Q: The target is a histidine kinase dimerisation/phosphoacceptor domain-containing protein from Desulfosarcina, and the site is a mostly helical surface.

Its sequence, possibly a single domain: MVPEATKALSEKQVVTHEFVNSLTSVRSLSALLADYPGLDAGDRNRFINIVRDETERLVRLMDRLNVVTETTA

The starting 94-residue minibinder: MSEAERRRARRIGRLWRLMRRFSRAYLRGGSDEELEEIAEEIFEELEEIEEEGENLAELVDPRALAGFGAVMAIRGSPKFRAKGLRYLRAAARL

Here is the predicted structure of the unmutated complex.
């Protein structure tokens, strides 16, 4: 079996791409919630939940970035 | 692979690259004009998907769509603000 150098992104590139997407969502939705106080309650709740989900995803993405071997065992 | 499948793959790839350009420009403090230029291409692709009756969830990451929609709802010209909010709401239901 011969590993082929694919055009697929490296693990670091994948993690960085996902990080950018999540950060974009959190930043823009936070601004929307702050700047549009007249959003109906359904939309506001849904958008807040997206921010919560994306923040949790950012925590998991940080763990992936730090998985590169720093062992003291 | 059929012609329809090739066209879909090209659309997915193009939309992915446009969303990536948009997000990077936004996070680097890009101007409203720069963002709107990229957004215009993104809106064209999204509207074409809807006109053809395709499933938006199969062609675009809801997270990227939500972020894009929210940015345009805040910073777009009035016409694009309404579109941005509409797509943000659509993404929130996926």
């Amino acid at each position: 079996m011969v590993p082929e150098a694919t055009k697929a992104l490296s693990e670091k590139q994948v993690v960085t791409h996902e990080f950018v997407n999540s950060l974009t969502s959190v930043r823009s939705l936070s601004a929307l919630l702050a700047d549009y106080p007249g959003l109906d309650a359904g939309d506001r709740n849904r958008f807040i939940n997206i921010v919560r989900d994306e923040t949790e995803r950012l925590v998991r993405l940080m763990d992936r970035l730090n998985v590169v071997t720093e062992t003291t065992a | 692979m059929s012609e329809a499948e090739r066209r879909r793959a090209r659309r997915i790839g193009r939309l992915w690259r446009l969303m990536r350009r948009f997000s990077r420009a936004y996070l680097r403090g890009g101007s409203d004009e720069e963002l709107e230029e990229i957004a215009e291409e993104i809106f064209e692709e999204l509207e074409e998907i809807e006109e053809e009756g395709e499933n938006l969830a199969e062609l675009v990451d809801p997270r990227a769509l939500a972020g894009f929609g929210a940015v345009m709802a805040i910073r777009g010209s009035p016409k694009f603000r309404a579109k941005g909010l509409r797509y943000l709401r659509a993404a929130a239901r996926l």

How should I read the results?

A: Every structure and binding effect here is a computational prediction, not a measurement. Changes are always in the binder, and target residues are identified as such.

Q: Ala64 in helix 3 grazes target Asn21, and Ala92 in helix 4 rests on target Arg46 and Phe47. Is Ala64→Ser + Ala92→Trp a poorer binder than the start?

A: Yes, a much poorer predicted binder, with no reliable pose. Tryptophan may be too bulky here, though serine could contribute.

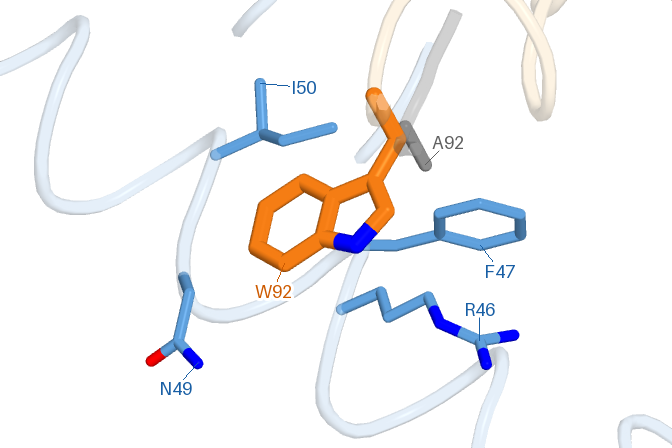
Ala92→Trp, with the old side chain gray, the new orange, and target residues including Arg46 and Phe47 blue. Only one of the repeated predictions is pictured each time, with dashes for its possible hydrogen bonds; only those that persist from model to model count as bonds in the text.

Q: In helix 1, Ile12 has no steady contact and Arg20 brushes target His17. Is Ile12→Glu + Arg20→Tyr an improvement?

A: Yes, a predicted improvement, and it becomes the current lead. Tyr20 lies against target His17 and Val20, while binder Ser23 gains a hydrogen bond to target Thr24. Glu12 makes no lasting contact, so ring packing is the likelier explanation.

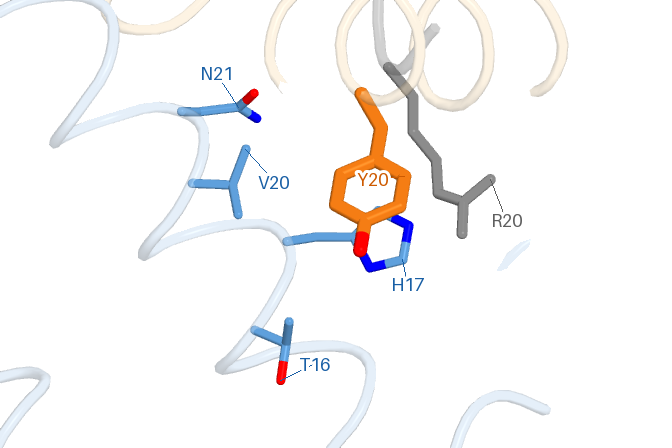
Arg20→Tyr beside target His17 and Val20.

Q: Consider Tyr20→Trp + Ser23→Phe, replacing that ring and a serine hydrogen-bonded to target Asn21 and Thr24. Does it raise, lower or preserve binding?

A: It lowers predicted binding. Trp20 keeps tyrosine's partners, but Phe23 touches target Asn21 and Thr24 without hydrogen bonding, probably a poor exchange.

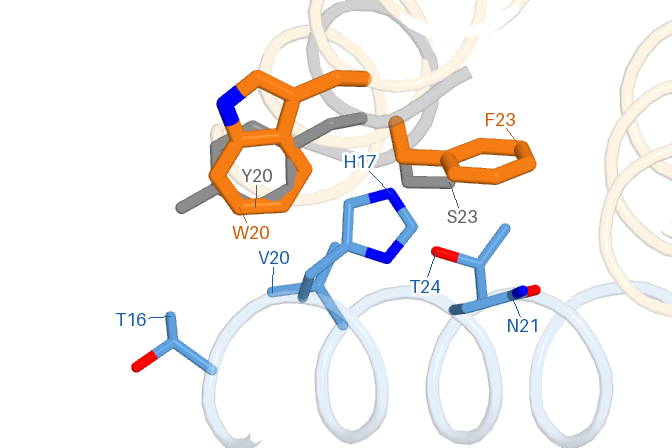
Tyr20→Trp + Ser23→Phe near target His17, Val20, Asn21 and Thr24.

Q: Along helix 1, Tyr20 covers target His17 and Val20, and Leu27 meets target Val20 and Leu23. Is Tyr20→Asn + Leu27→Lys a poorer binder?

A: Yes, far poorer in the prediction, and it cannot be placed confidently. Two polar replacements probably suit this hydrophobic patch badly.

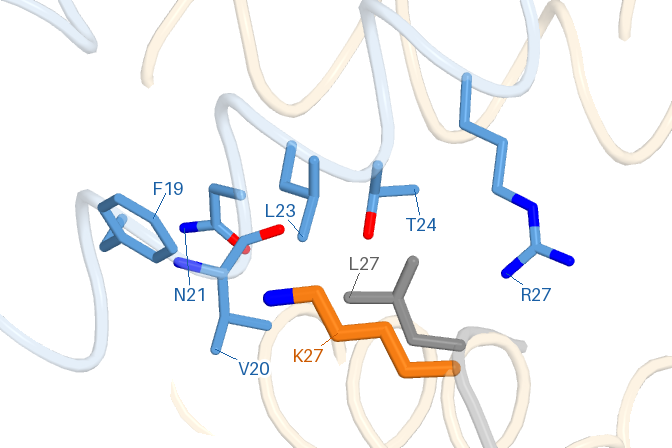
Leu27→Lys, overlaid on the earlier pose, near target Val20, Leu23 and Arg27.

Q: Ala66 in helix 3 skims target Ile50, and Leu85 in helix 4 contacts target Phe47. Is Ala66→Glu + Leu85→Gly an improvement?

A: No, a large predicted step backward. Glu66 hydrogen-bonds to target Ser25 but approaches negatively charged target Glu54, and Gly85 loses leucine's contact. Repulsion, lost packing and a floppier helix could all contribute.

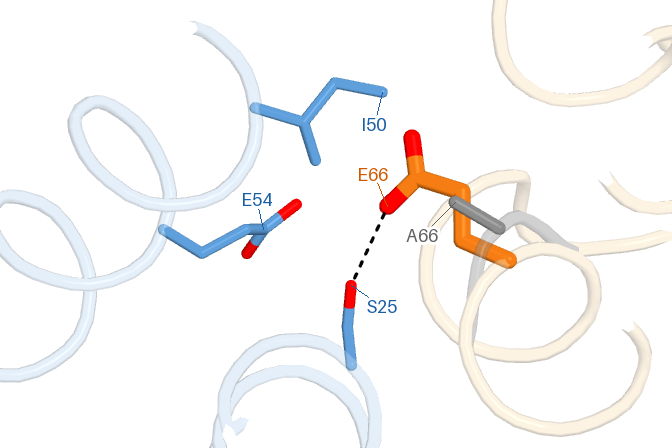
Ala66→Glu among target Ser25, Ile50 and Glu54.

Q: Neither Glu12 nor loop residue Val60 steadily touches the target. What does Glu12→Trp + Val60→Glu do to binding?

A: It sharply lowers predicted binding. The pose shifts, and binder Arg63 loses its salt bridge to target Glu54. Neither new residue makes steady contact, so the cause is unclear.

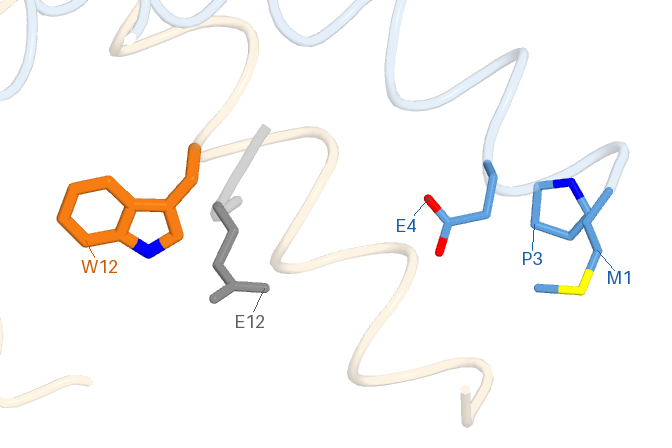
Glu12→Trp with target Met1, Pro3 and Glu4.

Q: Leu27 sits on target Val20 and Leu23, while Arg89 in helix 4 forms a salt bridge with target Asp43. Is Leu27→Tyr + Arg89→Asn a poorer binder?

A: Yes, it is predicted to be much poorer, with no dependable pose. Crowding by the ring or loss of the charge pair could be responsible.

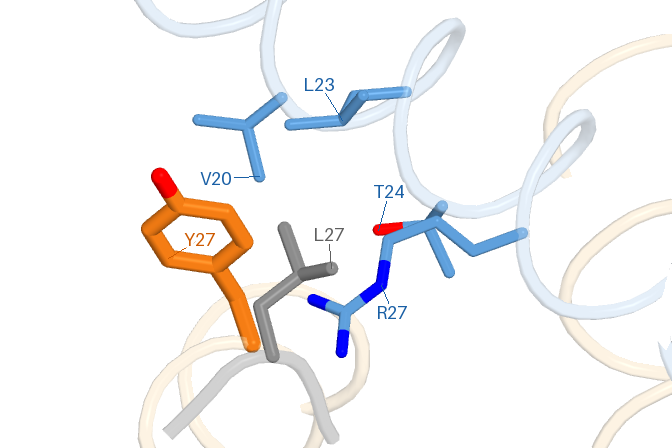
Leu27→Tyr near target Val20, Leu23 and Arg27.

Q: Glu12 has no steady partner, and Tyr20 leans on target His17 and Val20. Does Glu12→Ser + Tyr20→Arg improve on the current lead?

A: No, it is a major computed setback. Ser12 grazes target Pro3, Arg20 keeps only target His17, and binder Ser23 loses its hydrogen bond to target Thr24. This again suggests the ring matters.

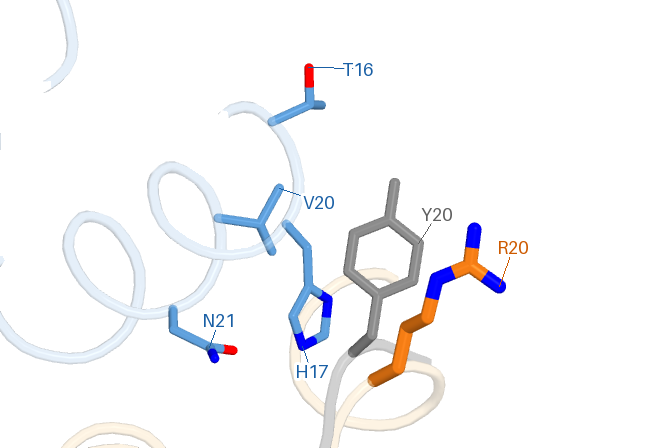
Tyr20→Arg beside target His17 and Val20.

Q: Consider Tyr20→Phe + Ser23→Tyr, altering that ring and the serine bonded to target Asn21 and Thr24. Does binding rise, fall or hold?

A: Predicted binding falls steeply. Phe20 retains the ring's contacts, while Tyr23 packs without serine's hydrogen bonds. Its hydroxyl probably reaches too far to replace them.

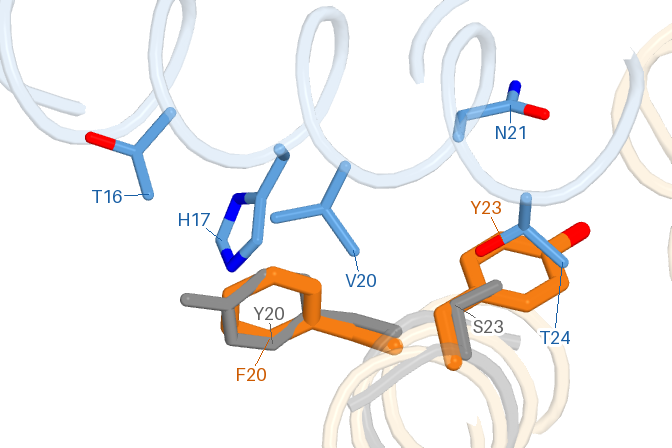
Tyr20→Phe + Ser23→Tyr near target His17, Val20, Asn21 and Thr24.

Q: Ala70 in helix 3 nestles against target Ser28 and Leu29, and Leu85 against target Phe47. Is Ala70→Tyr + Leu85→Gln a poorer binder?

A: Yes, far poorer as modelled, with no convincing pose. Tyrosine may overfill a tight space, and glutamine may weaken hydrophobic packing.

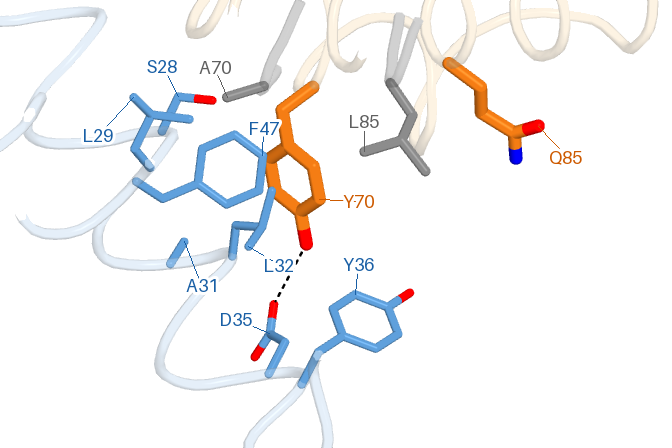
Ala70→Tyr + Leu85→Gln with target Ser28, Leu29 and Phe47.

Q: Leu27 contacts target Val20 and Leu23, and Ala64 touches target Asn21. Is Leu27→Asp + Ala64→Pro an improvement?

A: No, a predicted step backward. Pro64 keeps alanine's contact, while Asp27 gains a hydrogen bond to target Thr24 and a salt bridge to target Arg27. These may not repay the lost hydrophobic packing, though proline could also cost something.

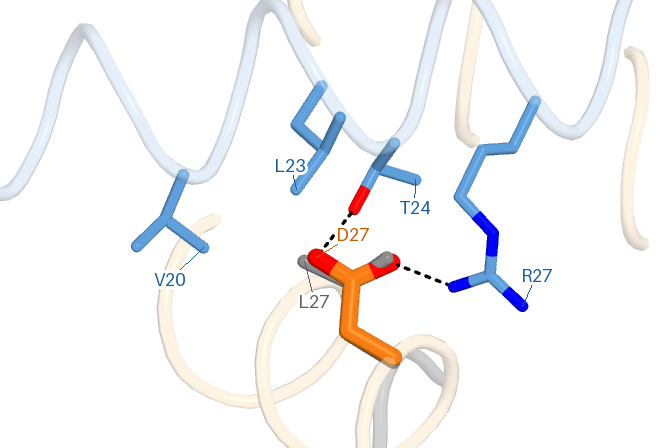
Leu27→Asp near target Leu23, Thr24 and Arg27.

Q: Consider Leu27→Ser + Asp61→Thr, replacing the same leucine and a loop residue that just reaches target Arg57. What happens to binding?

A: It drops greatly in the prediction, leaving the pose uncertain. Serine is probably too small and polar to replace leucine, and the loop's lost charge may matter too.

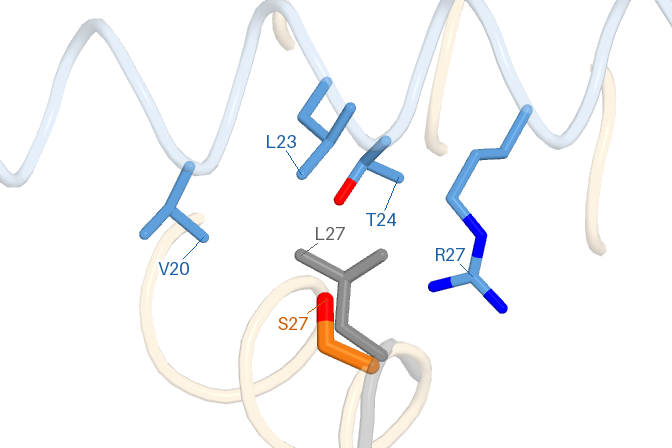
Leu27→Ser near target Val20 and Leu23.

Q: Trp16 in helix 1 lies on target Leu9 and His17, while loop residue Leu59 lacks steady contact. Is Trp16→Leu + Leu59→Val a poorer binder?

A: No, an equivalent predicted binder, so the current lead stays. Neither new residue engages the target steadily, suggesting that tryptophan's packing is dispensable.

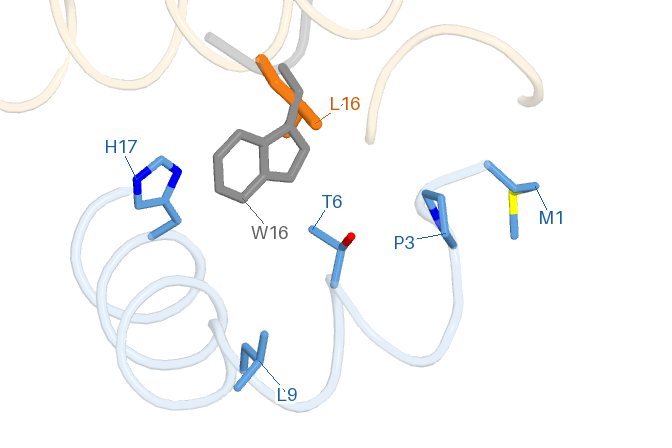
Trp16→Leu with target Leu9 and His17.

Q: Asp61 lightly contacts target Arg57, and Ala70 fits against target Ser28 and Leu29. Is Asp61→Tyr + Ala70→Ile an improvement?

A: No, it is a large predicted step backward, without a trustworthy pose. Both variants enlarging Ala70 fare badly, which suggests a tight space, although neither isolates that change and the loop's new tyrosine could contribute here.

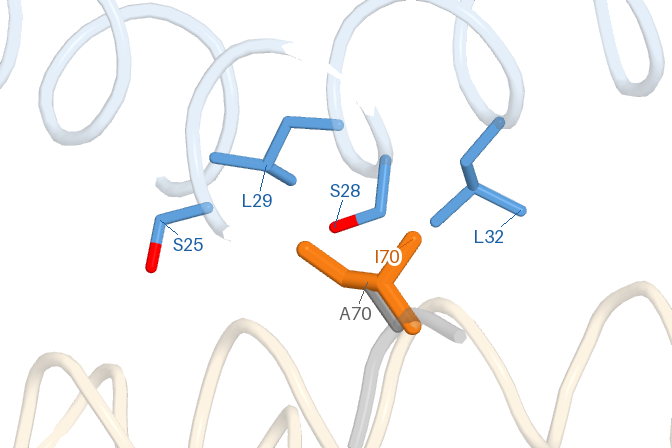
Ala70→Ile among target Ser25, Ser28, Leu29 and Leu32.

Q: Glu12 has no regular partner, and Trp16 rests on target Leu9 and His17. Does Glu12→Arg + Trp16→Glu raise, lower or preserve binding?

A: It preserves computed binding, and the current lead is unchanged. Glu16 hydrogen-bonds to target His17, and Arg12 finds no steady partner. This edge of the interface seems tolerant of charge.

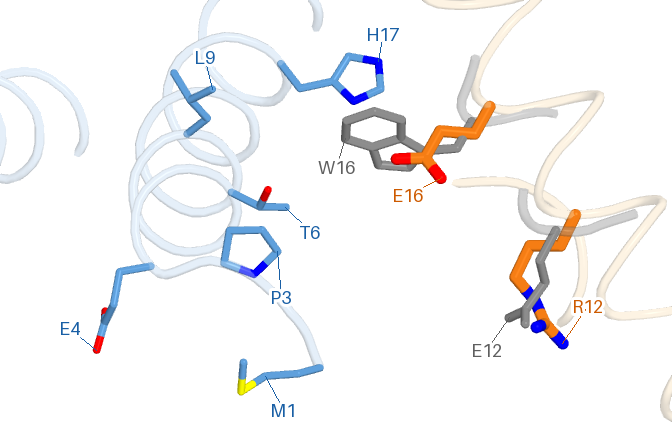
Glu12→Arg + Trp16→Glu near target Pro3, Glu4, Leu9 and His17.

Q: In helix 3, Arg63 forms a salt bridge with target Glu54, and Ala73 brushes target Tyr36. Is Arg63→Asn + Ala73→Val a poorer binder than the current lead?

A: No, it is a better predicted binder, and both changes are kept. Asn63 gives up the salt bridge but lies against target Glu54 and Arg57 and makes a backbone hydrogen bond with target Ser25. Val73 meets target Leu32 and Tyr36, with a backbone hydrogen bond to the latter, and binder Ile74 gains contact with target Ser28. The helix probably sits more snugly, though either change could be responsible.

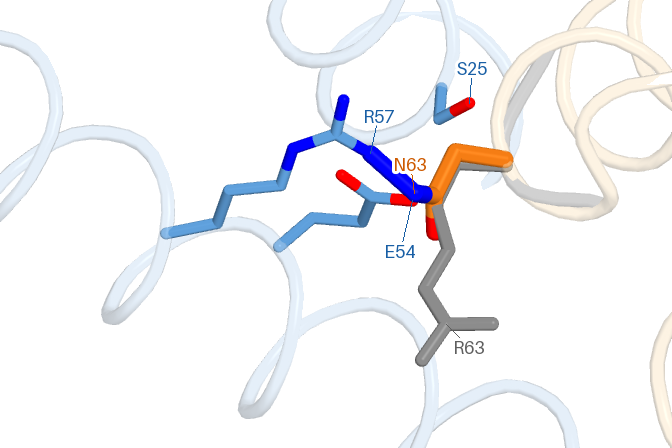
Arg63→Asn beside target Ser25, Glu54 and Arg57.

Q: Which design is best overall?

A: The one carrying Ile12→Glu + Arg20→Tyr + Arg63→Asn + Ala73→Val, which is predicted to bind far better than the start, with a confidently modelled interface.

Its sequence: MSEAERRRARREGRLWRLMYRFSRAYLRGGSDEELEEIAEEIFEELEEIEEEGENLAELVDPNALAGFGAVMVIRGSPKFRAKGLRYLRAAARL

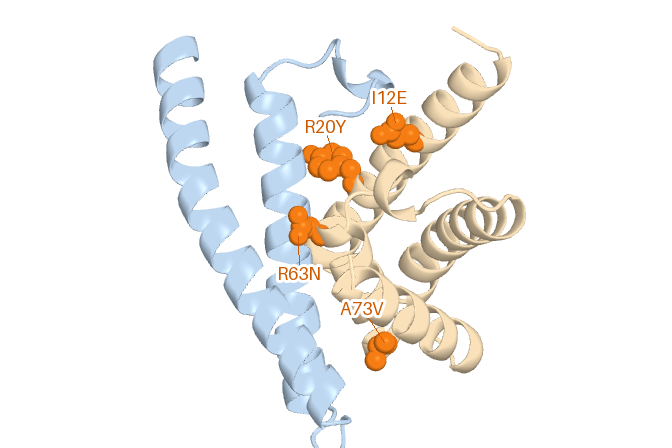
The final complex, with the target pale blue, the binder pale orange, and side chains that differ from the start as orange spheres.

Q: What does this target want from a binder?

A: On helix 1, the predictions favor an aromatic Tyr20 over target His17 and Val20, a small Ser23 hydrogen-bonding to target Asn21 and Thr24, and a hydrophobic Leu27 beside target Leu23. On helix 3, they favor a compact Ala70 against target Ser28 and Leu29, along with the pairing of polar Asn63 and nonpolar Val73. The modelled interface also includes Tyr26, Ile74 and Leu88, which are never varied, and a salt bridge from Arg89 to target Asp43. Position 16 appears more forgiving.

The predictions argue against rings at binder positions 23 and 27, polar or charged residues at 27, extra bulk at 70 and 92, an acid at 66 near target Glu54, and giving up Leu85. Because the changes come in pairs, each preference at a single position remains an inference.